# Substitutions in a nanobody directed against a Rhodococcus ATP-binding protein

The target was an ATP-binding protein from Rhodococcus.

Target sequence: MANTASIDSALERTHPVVELRVRAEPGQLPVLRAVAAAIALQQGFDLDAVADVKLAIDEAGTRLITRAPQGATLSCRFQAMPPALRISASAPTVDGGLTADSRTFGWHVLNALADSVEVNVDESDEGSVTTIDVSLTDSSAVL

Starting nanobody, numbered sequentially like the target: EVQLVESGGGVVQPGGSLRLSCVASRITSSISAPAWYRQTPGNQRDWLATIFARGTTLYADSVKGRFTVSRDNAKNTVYLQMNSLRPEDTALYYCRDYLNDYWGQGTLVTVSS

Backbone model:
Amino acid sequence: MANTASIDSALERTHPVVELRVRAEPGQLPVLRAVAAAIALQQGFDLDAVADVKLAIDEAGTRLITRAPQGATLSCRFQAMPPALRISASAPTVDGGLTADSRTFGWHVLNALADSVEVNVDESDEGSVTTIDVSLTDSSAVL
Amino acid sequence: EVQLVESGGGVVQPGGSLRLSCVASRITSSISAPAWYRQTPGNQRDWLATIFARGTTLYADSVKGRFTVSRDNAKNTVYLQMNSLRPEDTALYYCRDYLNDYWGQGTLVTVSS
Repeated sequence: MANTASIDSALERTHPVVELRVRAEPGQLPVLRAVAAAIALQQGFDLDAVADVKLAIDEAGTRLITRAPQGATLSCRFQAMPPALRISASAPTVDGGLTADSRTFGWHVLNALADSVEVNVDESDEGSVTTIDVSLTDSSAVL
Repeated sequence: EVQLVESGGGVVQPGGSLRLSCVASRITSSISAPAWYRQTPGNQRDWLATIFARGTTLYADSVKGRFTVSRDNAKNTVYLQMNSLRPEDTALYYCRDYLNDYWGQGTLVTVSS
């Protein structure tokens, strides 16, 4: 398979990324949902797919917010890759971050909702940063 | 504002069936992520089933194979078909719009001989 880092760089030149940064607080979830919905609509997702995008960002955001230290920033990156929308949400997390193997209800929702879900934890001198990557496809927008 | 109204509860014998309905009113859009919950006295509400906007369903292990969630977007209605009912299914059943945190008033299901 091709080099993943090289592929990502080429894809960003042809499929621009929108980045949203908010405080990692539950009160910010409506903002995340509104932005995610606008991006999905711009890409041509139908209303059912838009609703699922909103749920996906809500679940991913909630899982990061509950583990984030006070004052943390939640960063969400959106990349339209027709027929898919890629969403990458990340935040500093405590207690070693999150894993994809969680048996929590939110994990099951994400896996049922998205075509793919990955969780990565990056450790550094400044602490742990957890990233949740999801991809949703709108088959009605595919030719 | 969204108002969710559950109906279809009642008294049924063990092994019986009921179909619950949840109607969303006073809205111009569909229920974002309808889910069914139930509650017994003194306990938290337990999640049972969700149907996503694109039709994918998810069930709690306790009801998988016995309960089926479905939706009719033309009627703004979500259904819960409950089969092979057991006495432990006796509870107050709620419909929830997950994304907007709206709840219905509940409909009571009693399973007893």

All structures and binding outcomes were predicted from models of the complex, and none was measured.

## 1. S32Y

Ser32, in CDR1 of the binder, made no steady contact with the target. In simulations of the complex, the S32Y variant bound about as favorably as the starting design, which remained the baseline. Tyr32 also found no lasting partner, so its ring apparently added nothing in this pose.

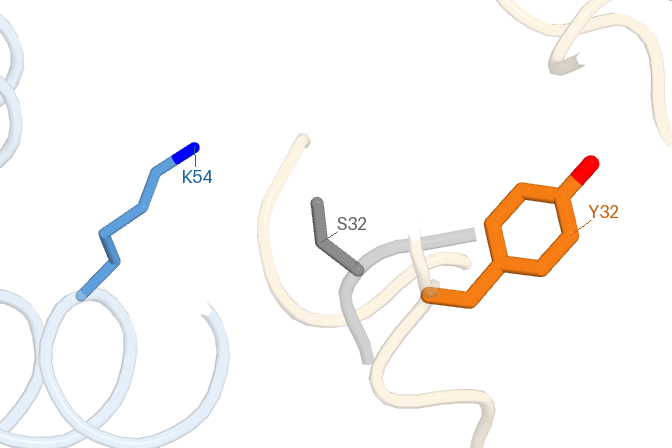
S32Y near target Lys54, with the old side chain in gray, the new one in orange and the target in blue. In every panel, a dashed line is a polar contact in that particular model; the text follows the consensus of the predictions, so the two can differ.

## 2. F52V+A53L+L58F+Y98V

In the binder's CDR2, Phe52 lay against target Leu55, Val109, Ala112 and Leu113, Ala53 met target Asp48 and hydrogen-bonded to Asp52 through its backbone, and Leu58 touched target His108, Val109 and Ala112. Tyr98, in CDR3, rested on target Leu55 and hydrogen-bonded to Glu59. When modeled, F52V+A53L+L58F+Y98V appeared to impair binding and was discarded. No reliable pose emerged. Losing two aromatic rings may have hollowed out the interface, but no single substitution could be blamed.

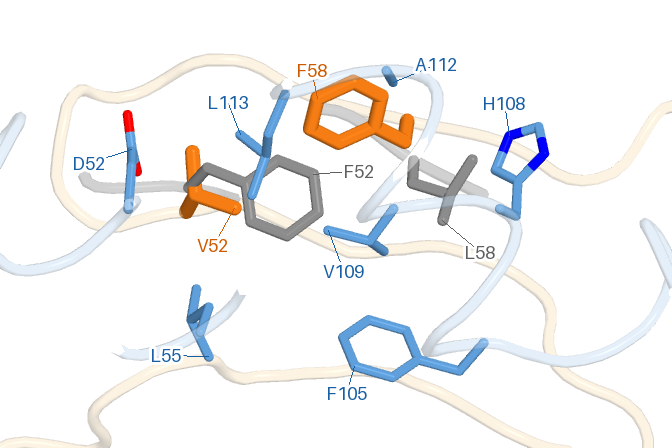
L58F and F52V with target residues including Leu55, His108, Val109, Ala112 and Leu113.

## 3. Y98G

Binder Tyr98, with its ring on target Leu55 and its hydrogen bond to Glu59, was next replaced alone. Y98G lowered the predicted affinity and was not kept. The model could not place the variant with confidence. Glycine offers neither ring nor hydroxyl and loosens the backbone, any of which could have mattered.

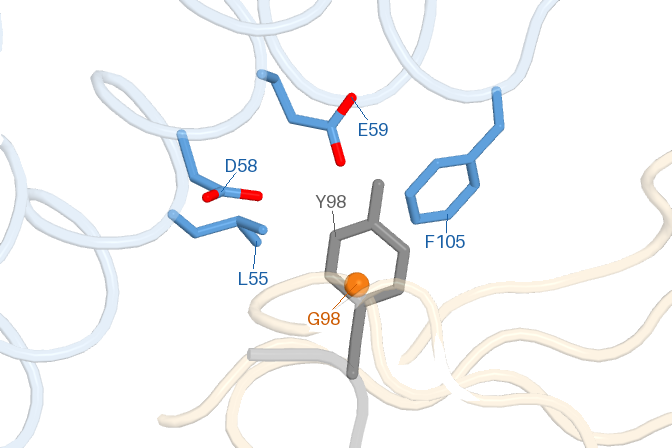
Y98G with target Leu55, Asp58, Glu59 and Phe105.

## 4. S30K+S32Y+A33G+T56K

In the binder's CDR1, Ser30 and Ser32 had no steady partners, while Ala33 touched target Leu55. Thr56, in CDR2, grazed target Ala112. Under S30K+S32Y+A33G+T56K, the predicted interface became stronger, and this variant became the baseline.

The binder shifted. Its Lys30 formed a salt bridge with target Asp48, Tyr32 settled against Leu47 and Asp48, Gly33 brushed Asp48 and Ala51, and Lys56 leaned on Ala112. Binder Arg71 also paired with target Asp48, and binder Phe52 and Tyr98 reached target Asp52 and Lys54, respectively. Binder Arg54 lost its packing against target Asp48 and Ala49 and its backbone hydrogen bond to Asp52. Positive charge beside an acidic patch plausibly helped, although the gain belonged to the four substitutions together.

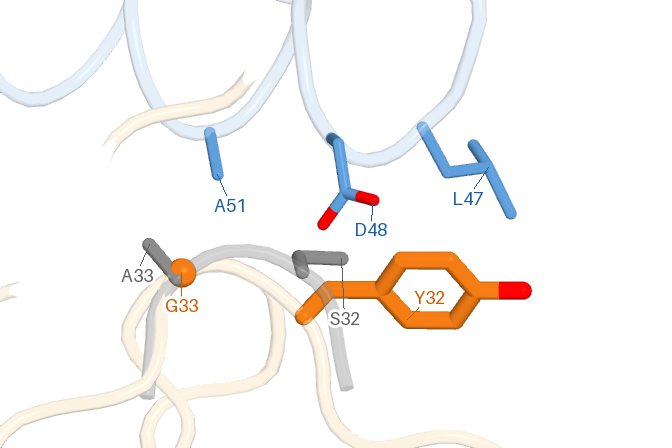
S32Y and A33G with target Leu47, Asp48 and Ala51, the old binder overlaid on the new pose.

## 5. I31L+Y32I+A53S+L99Y

Binder Ile31 skimmed target Asp48, and Tyr32 lay on Leu47 and Asp48. Binder Ala53 touched target Asp48 and Ala49 while retaining its backbone bond to Asp52. Leu99, in CDR3, contacted target Leu47, Val50 and Ala51 and made a backbone hydrogen bond to Lys54. With I31L+Y32I+A53S+L99Y in place, the binder was predicted to underperform the baseline by a wide margin, and the set was dropped. No dependable pose was found. Tyrosine may have fitted poorly into the nonpolar site of Leu99, but its effect was not isolated.

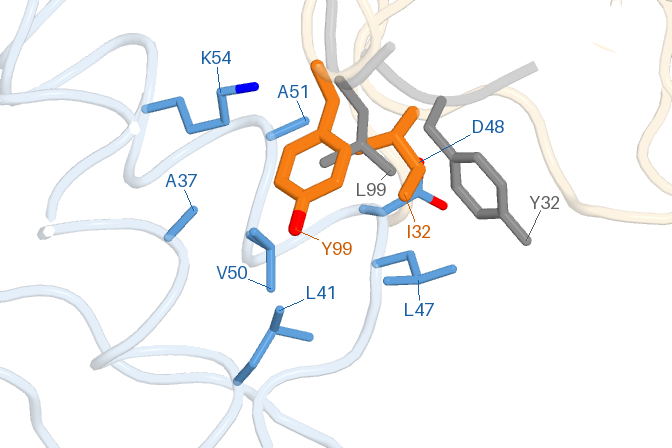
L99Y and Y32I with target residues including Leu47, Asp48, Val50, Ala51 and Lys54, the variant overlaid on the earlier pose.

## 6. I31V+A53I+K56L+L99I

This variant altered binder Ile31, Ala53 and Leu99, whose contacts were as just described, together with Lys56, which lay against target Ala112. In simulations, I31V+A53I+K56L+L99I bound far less favorably than the baseline and was rejected. Its placement was uncertain. Three of the new side chains branch close to the backbone and may have been hard to accommodate against a helix, though the cause remained unresolved.

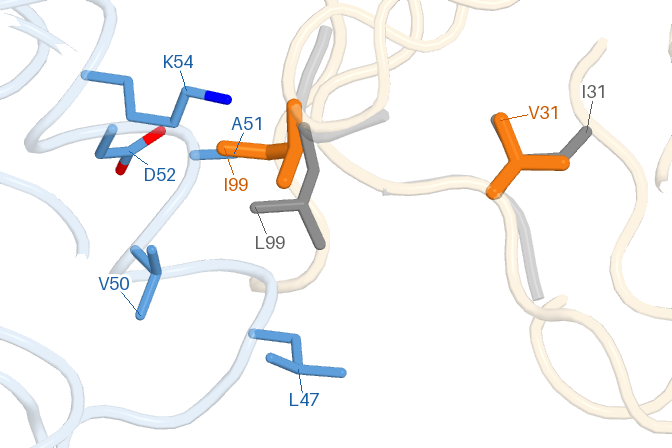
L99I and I31V with target Leu47, Val50, Ala51, Asp52 and Lys54, the variant overlaid on the earlier pose.

## 7. Y98H

In this baseline, binder Tyr98 lay against target Lys54 and Leu55 and hydrogen-bonded to Asp58. The modeled Y98H substitution appeared to impair binding, so tyrosine stayed. In a shifted pose, His98 touched target Leu55 and Phe105 and hydrogen-bonded to Glu59. Binder Tyr32 moved from target Leu47 and Asp48 to Ala51, binder Phe52 left target Asp52, and binder Arg54 regained Asp48 and Ala49. A hydrogen bond alone seemed insufficient, perhaps because the smaller, more polar ring covered nonpolar surface less well.

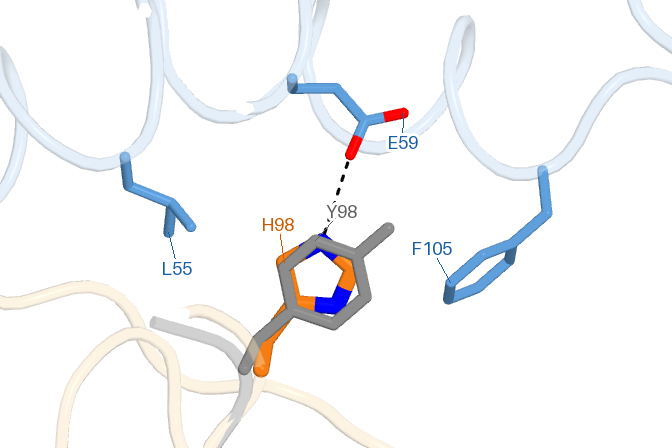
Y98H with target Leu55, Glu59 and Phe105, the old binder overlaid on the new pose.

## 8. Y98E

Glutamate was then substituted for binder Tyr98, the partner of target Lys54, Leu55 and Asp58. Y98E lowered the predicted affinity sharply and was discarded. The complex had no trustworthy pose. The substitution removed the ring and would have put a carboxylate near target Asp58 and Glu59, making charge repulsion a likely additional cost.

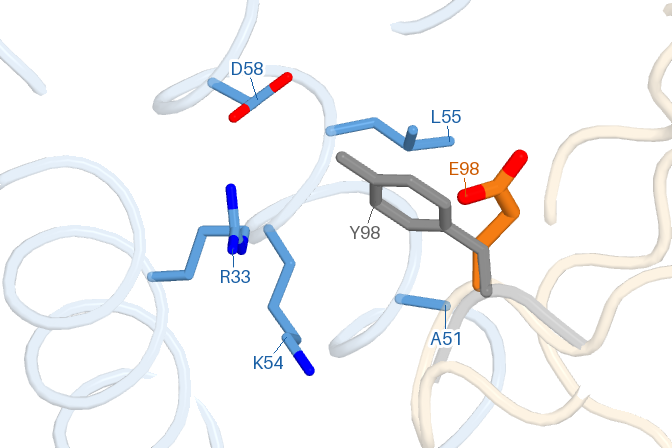
Y98E with target Arg33, Ala51, Lys54, Leu55 and Asp58.

## 9. L99F

Binder Leu99 sat against target Leu47, Val50 and Ala51, with its backbone bonded to Lys54. Under L99F, the computed interface became much weaker, and leucine was retained. Phe99 instead met target Arg33, Lys54, Leu55 and Asp58, and the binder rearranged much as it had with Y98H. The starting Leu99 had occupied nearly this same site, so the location alone did not explain the loss. The rigid, bulkier ring may have fitted less well than leucine.

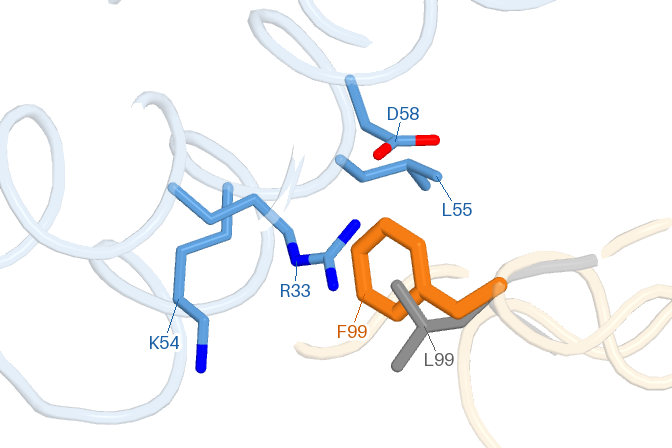
L99F with target Arg33, Lys54, Leu55 and Asp58, the old binder overlaid on the new pose.

## 10. I31L+G33P+A53I+L58R

Binder Ile31 and Gly33 lightly touched target Asp48, with Gly33 also brushing Ala51. Binder Ala53 adjoined target Asp48, Ala49 and Asp52, and binder Leu58 lay on His108 and Val109. With I31L+G33P+A53I+L58R in place, the modeled binder fell far short of the baseline, which stood. No convincing pose was obtained. Proline could have constrained CDR1, isoleucine could have crowded the target helix, and arginine brought charge to a largely nonpolar contact, but these possibilities were not separated.

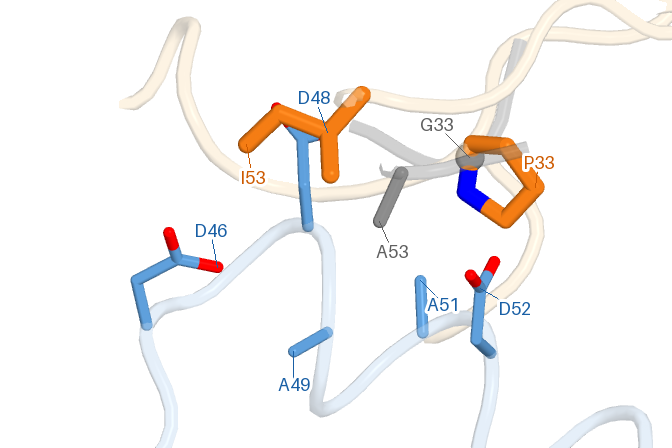
A53I and G33P with target Asp46, Asp48, Ala49, Ala51 and Asp52, the variant overlaid on the earlier pose.

## 11. A53Y

Binder Ala53, close against target Asp48 and Ala49 and backbone-bonded to Asp52, was now changed alone. In simulations, the A53Y variant bound far less favorably than the baseline and was set aside. Tyr53 preserved those interactions, added a contact with target Asp46 and hydrogen-bonded to Asp138, so the contacts did not account for the result. One possibility was that a large ring shielded the surrounding carboxylates from water at too high a cost.

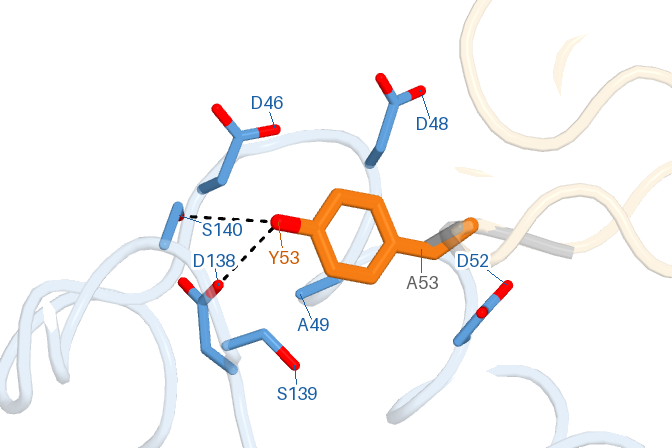
A53Y with target residues including Asp46, Asp48, Ala49, Asp52 and Asp138.

## 12. I31L

Binder Ile31 made only a glancing contact with target Asp48. Modeled alone, I31L appeared to enhance binding and was adopted into the baseline. Leu31 had no steady target contact, but the pose changed. Binder Tyr32 left target Leu47 and Asp48 for Ala51 and Lys54, hydrogen-bonding to the latter, and binder Phe52 lost target Asp52. The benefit was probably indirect, perhaps through the shape of CDR1. It also suggested that I31L had not driven the losses in variants 5 and 10.

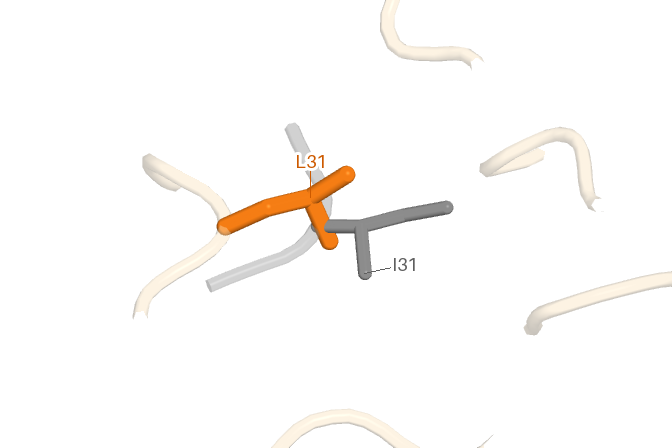
I31L, with the old binder overlaid on the new pose and no target residue near enough to be drawn.

## 13. Y98G

Binder Tyr98 now rested on target Leu55 and once more hydrogen-bonded to Glu59. In this background, Y98G greatly reduced the predicted affinity and was rejected. Gly98 made no lasting contact. Together with the histidine and glutamate results, this suggested that the position needed both a broad ring and a hydrogen-bond donor.

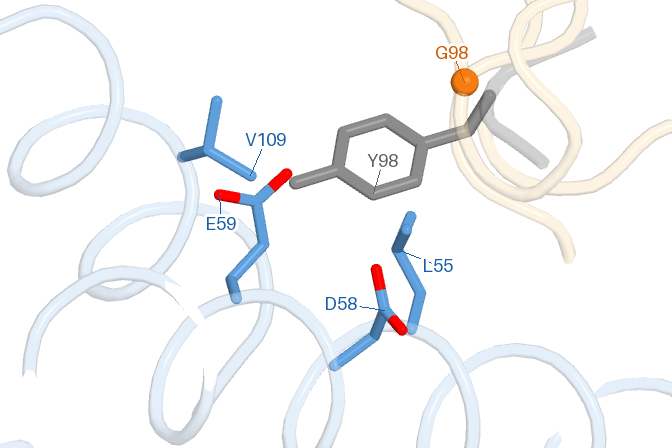
Y98G with target Leu55, Asp58, Glu59 and Val109.

## 14. N100D

Asn100, in the binder's CDR3, had no steady partner on the target. Under N100D, the predicted interface became stronger, and the substitution was carried forward. Asp100 was likewise out of steady contact, leaving the gain unexplained by direct interactions. An effect on loop conformation or longer-range electrostatics was possible.

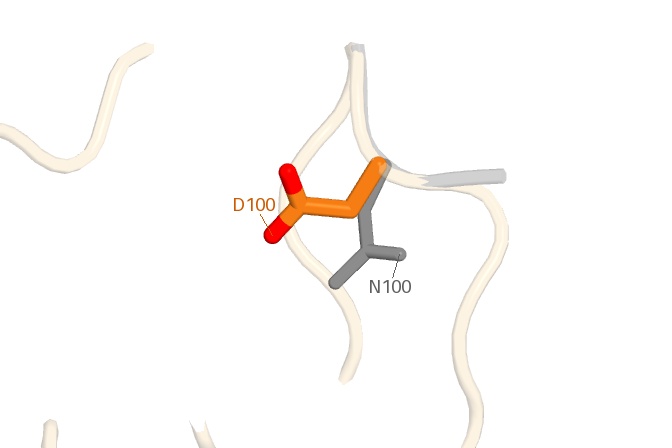
N100D, with no target residue near enough to be drawn.

## 15. F52T

Binder Phe52 spanned target Leu55, Val109, Ala112 and Leu113. With F52T in place, the binder was predicted to perform far below the baseline, and phenylalanine was kept. Thr52 reached only Leu113, and binder Tyr32 lost target Lys54 and Leu55. New contacts from binder Ala35 to target Phe105 and from binder Trp47 to target His108 did not compensate. A small polar side chain probably left this hydrophobic patch underfilled.

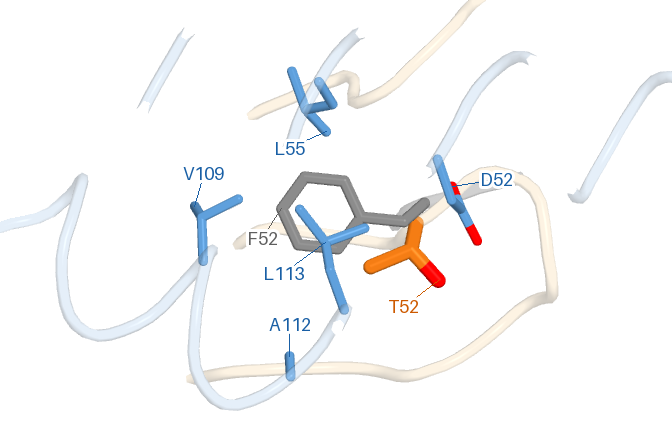
F52T with target Asp52, Leu55, Val109, Ala112 and Leu113.

## 16. Y32D

Binder Tyr32 lay along target Ala51, Lys54 and Leu55 and hydrogen-bonded to Lys54. In simulations, the Y32D variant bound about as favorably as the baseline, which was left unchanged. Asp32 formed a salt bridge with target Lys54 and still touched Leu55. The charge pair may have offset the lost ring, indicating some tolerance at this position.

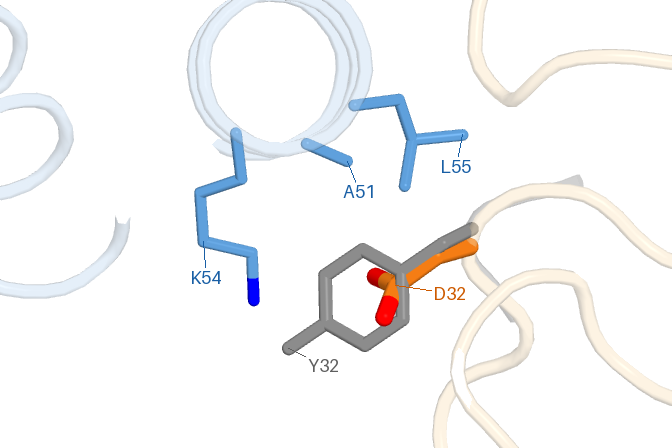
Y32D with target Ala51, Lys54 and Leu55.

## 17. K30S

Binder Lys30 formed a salt bridge with target Asp48. When the reversion K30S was modeled, it appeared to impair binding, and lysine was retained. Ser30, short and uncharged, made no steady contact. This isolated one substitution from variant 4 and supported a contribution from its salt bridge.

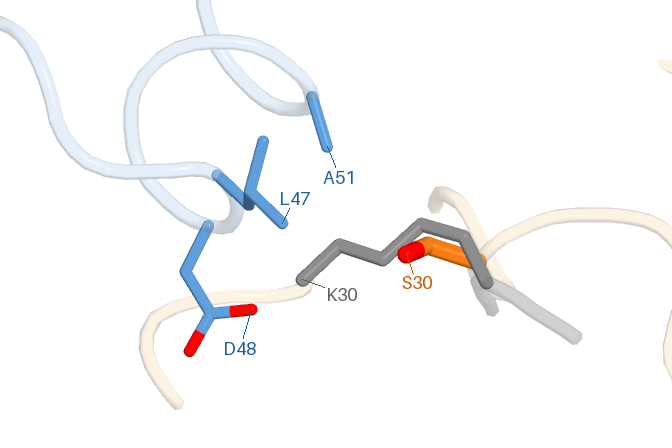
K30S with target Leu47, Asp48 and Ala51.

## 18. F52I

Isoleucine replaced binder Phe52 at its site against target Leu55, Val109, Ala112 and Leu113. F52I lowered the predicted affinity substantially and was not adopted. In a displaced pose, Ile52 touched only target Asp52 and Leu113, while binder Tyr32 lost target Lys54 and binder Ala53 lost its packing on Asp48. Hydrophobicity alone seemed inadequate: like threonine, isoleucine probably lacked the reach and flat face of the ring.

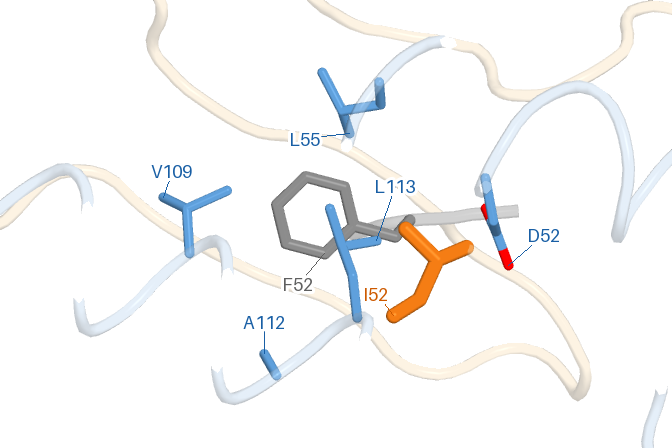
F52I with target Asp52, Leu55, Val109, Ala112 and Leu113.

## The resulting design and the target's preferences

The best design was variant 14, which carried S30K+I31L+S32Y+A33G+T56K+N100D. It was predicted to bind far better than the starting nanobody, with a confidently modeled interface.

Final sequence: EVQLVESGGGVVQPGGSLRLSCVASRITSKLYGPAWYRQTPGNQRDWLATIFARGKTLYADSVKGRFTVSRDNAKNTVYLQMNSLRPEDTALYYCRDYLDDYWGQGTLVTVSS

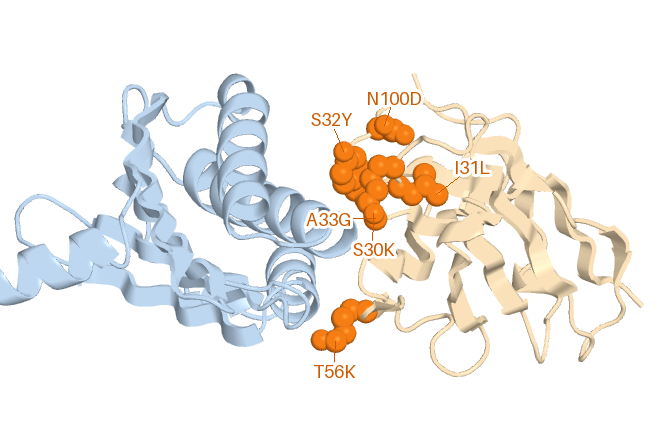
The final complex, with the target in pale blue, the binder in pale orange and side chains that differ from the start as orange spheres.

The predictions favored aromatic coverage of the target's helical surface around Leu55 and Val109. Binder position 52 did best with phenylalanine, which also reached target Ala112 and Leu113, and position 98 with tyrosine, which also hydrogen-bonded to target Glu59. Leucine was preferred to phenylalanine at binder position 99, beside target Arg33, Leu55 and Asp58. Binder Leu58, on target His108, Val109 and Ala112, and framework Trp47, on target Phe105, extended the nonpolar contact, though neither was varied alone.

Around this core, the models favored complementary charge and a close fit. Binder Lys30 paired with target Asp48, and binder Ala53 was preferred to tyrosine beside Asp48 and Asp52. Binder Arg54, never substituted, paired with target Asp52 and hydrogen-bonded to the backbones of Leu113 and Thr137. Either tyrosine or aspartate at binder position 32 could engage target Lys54, and binder Leu31 and Asp100 helped without steady contact. The predictions argued against smaller side chains at binder positions 52 and 98, an acidic one at 98, bulky rings at 53 and 99, and loss of the positive charge at 30.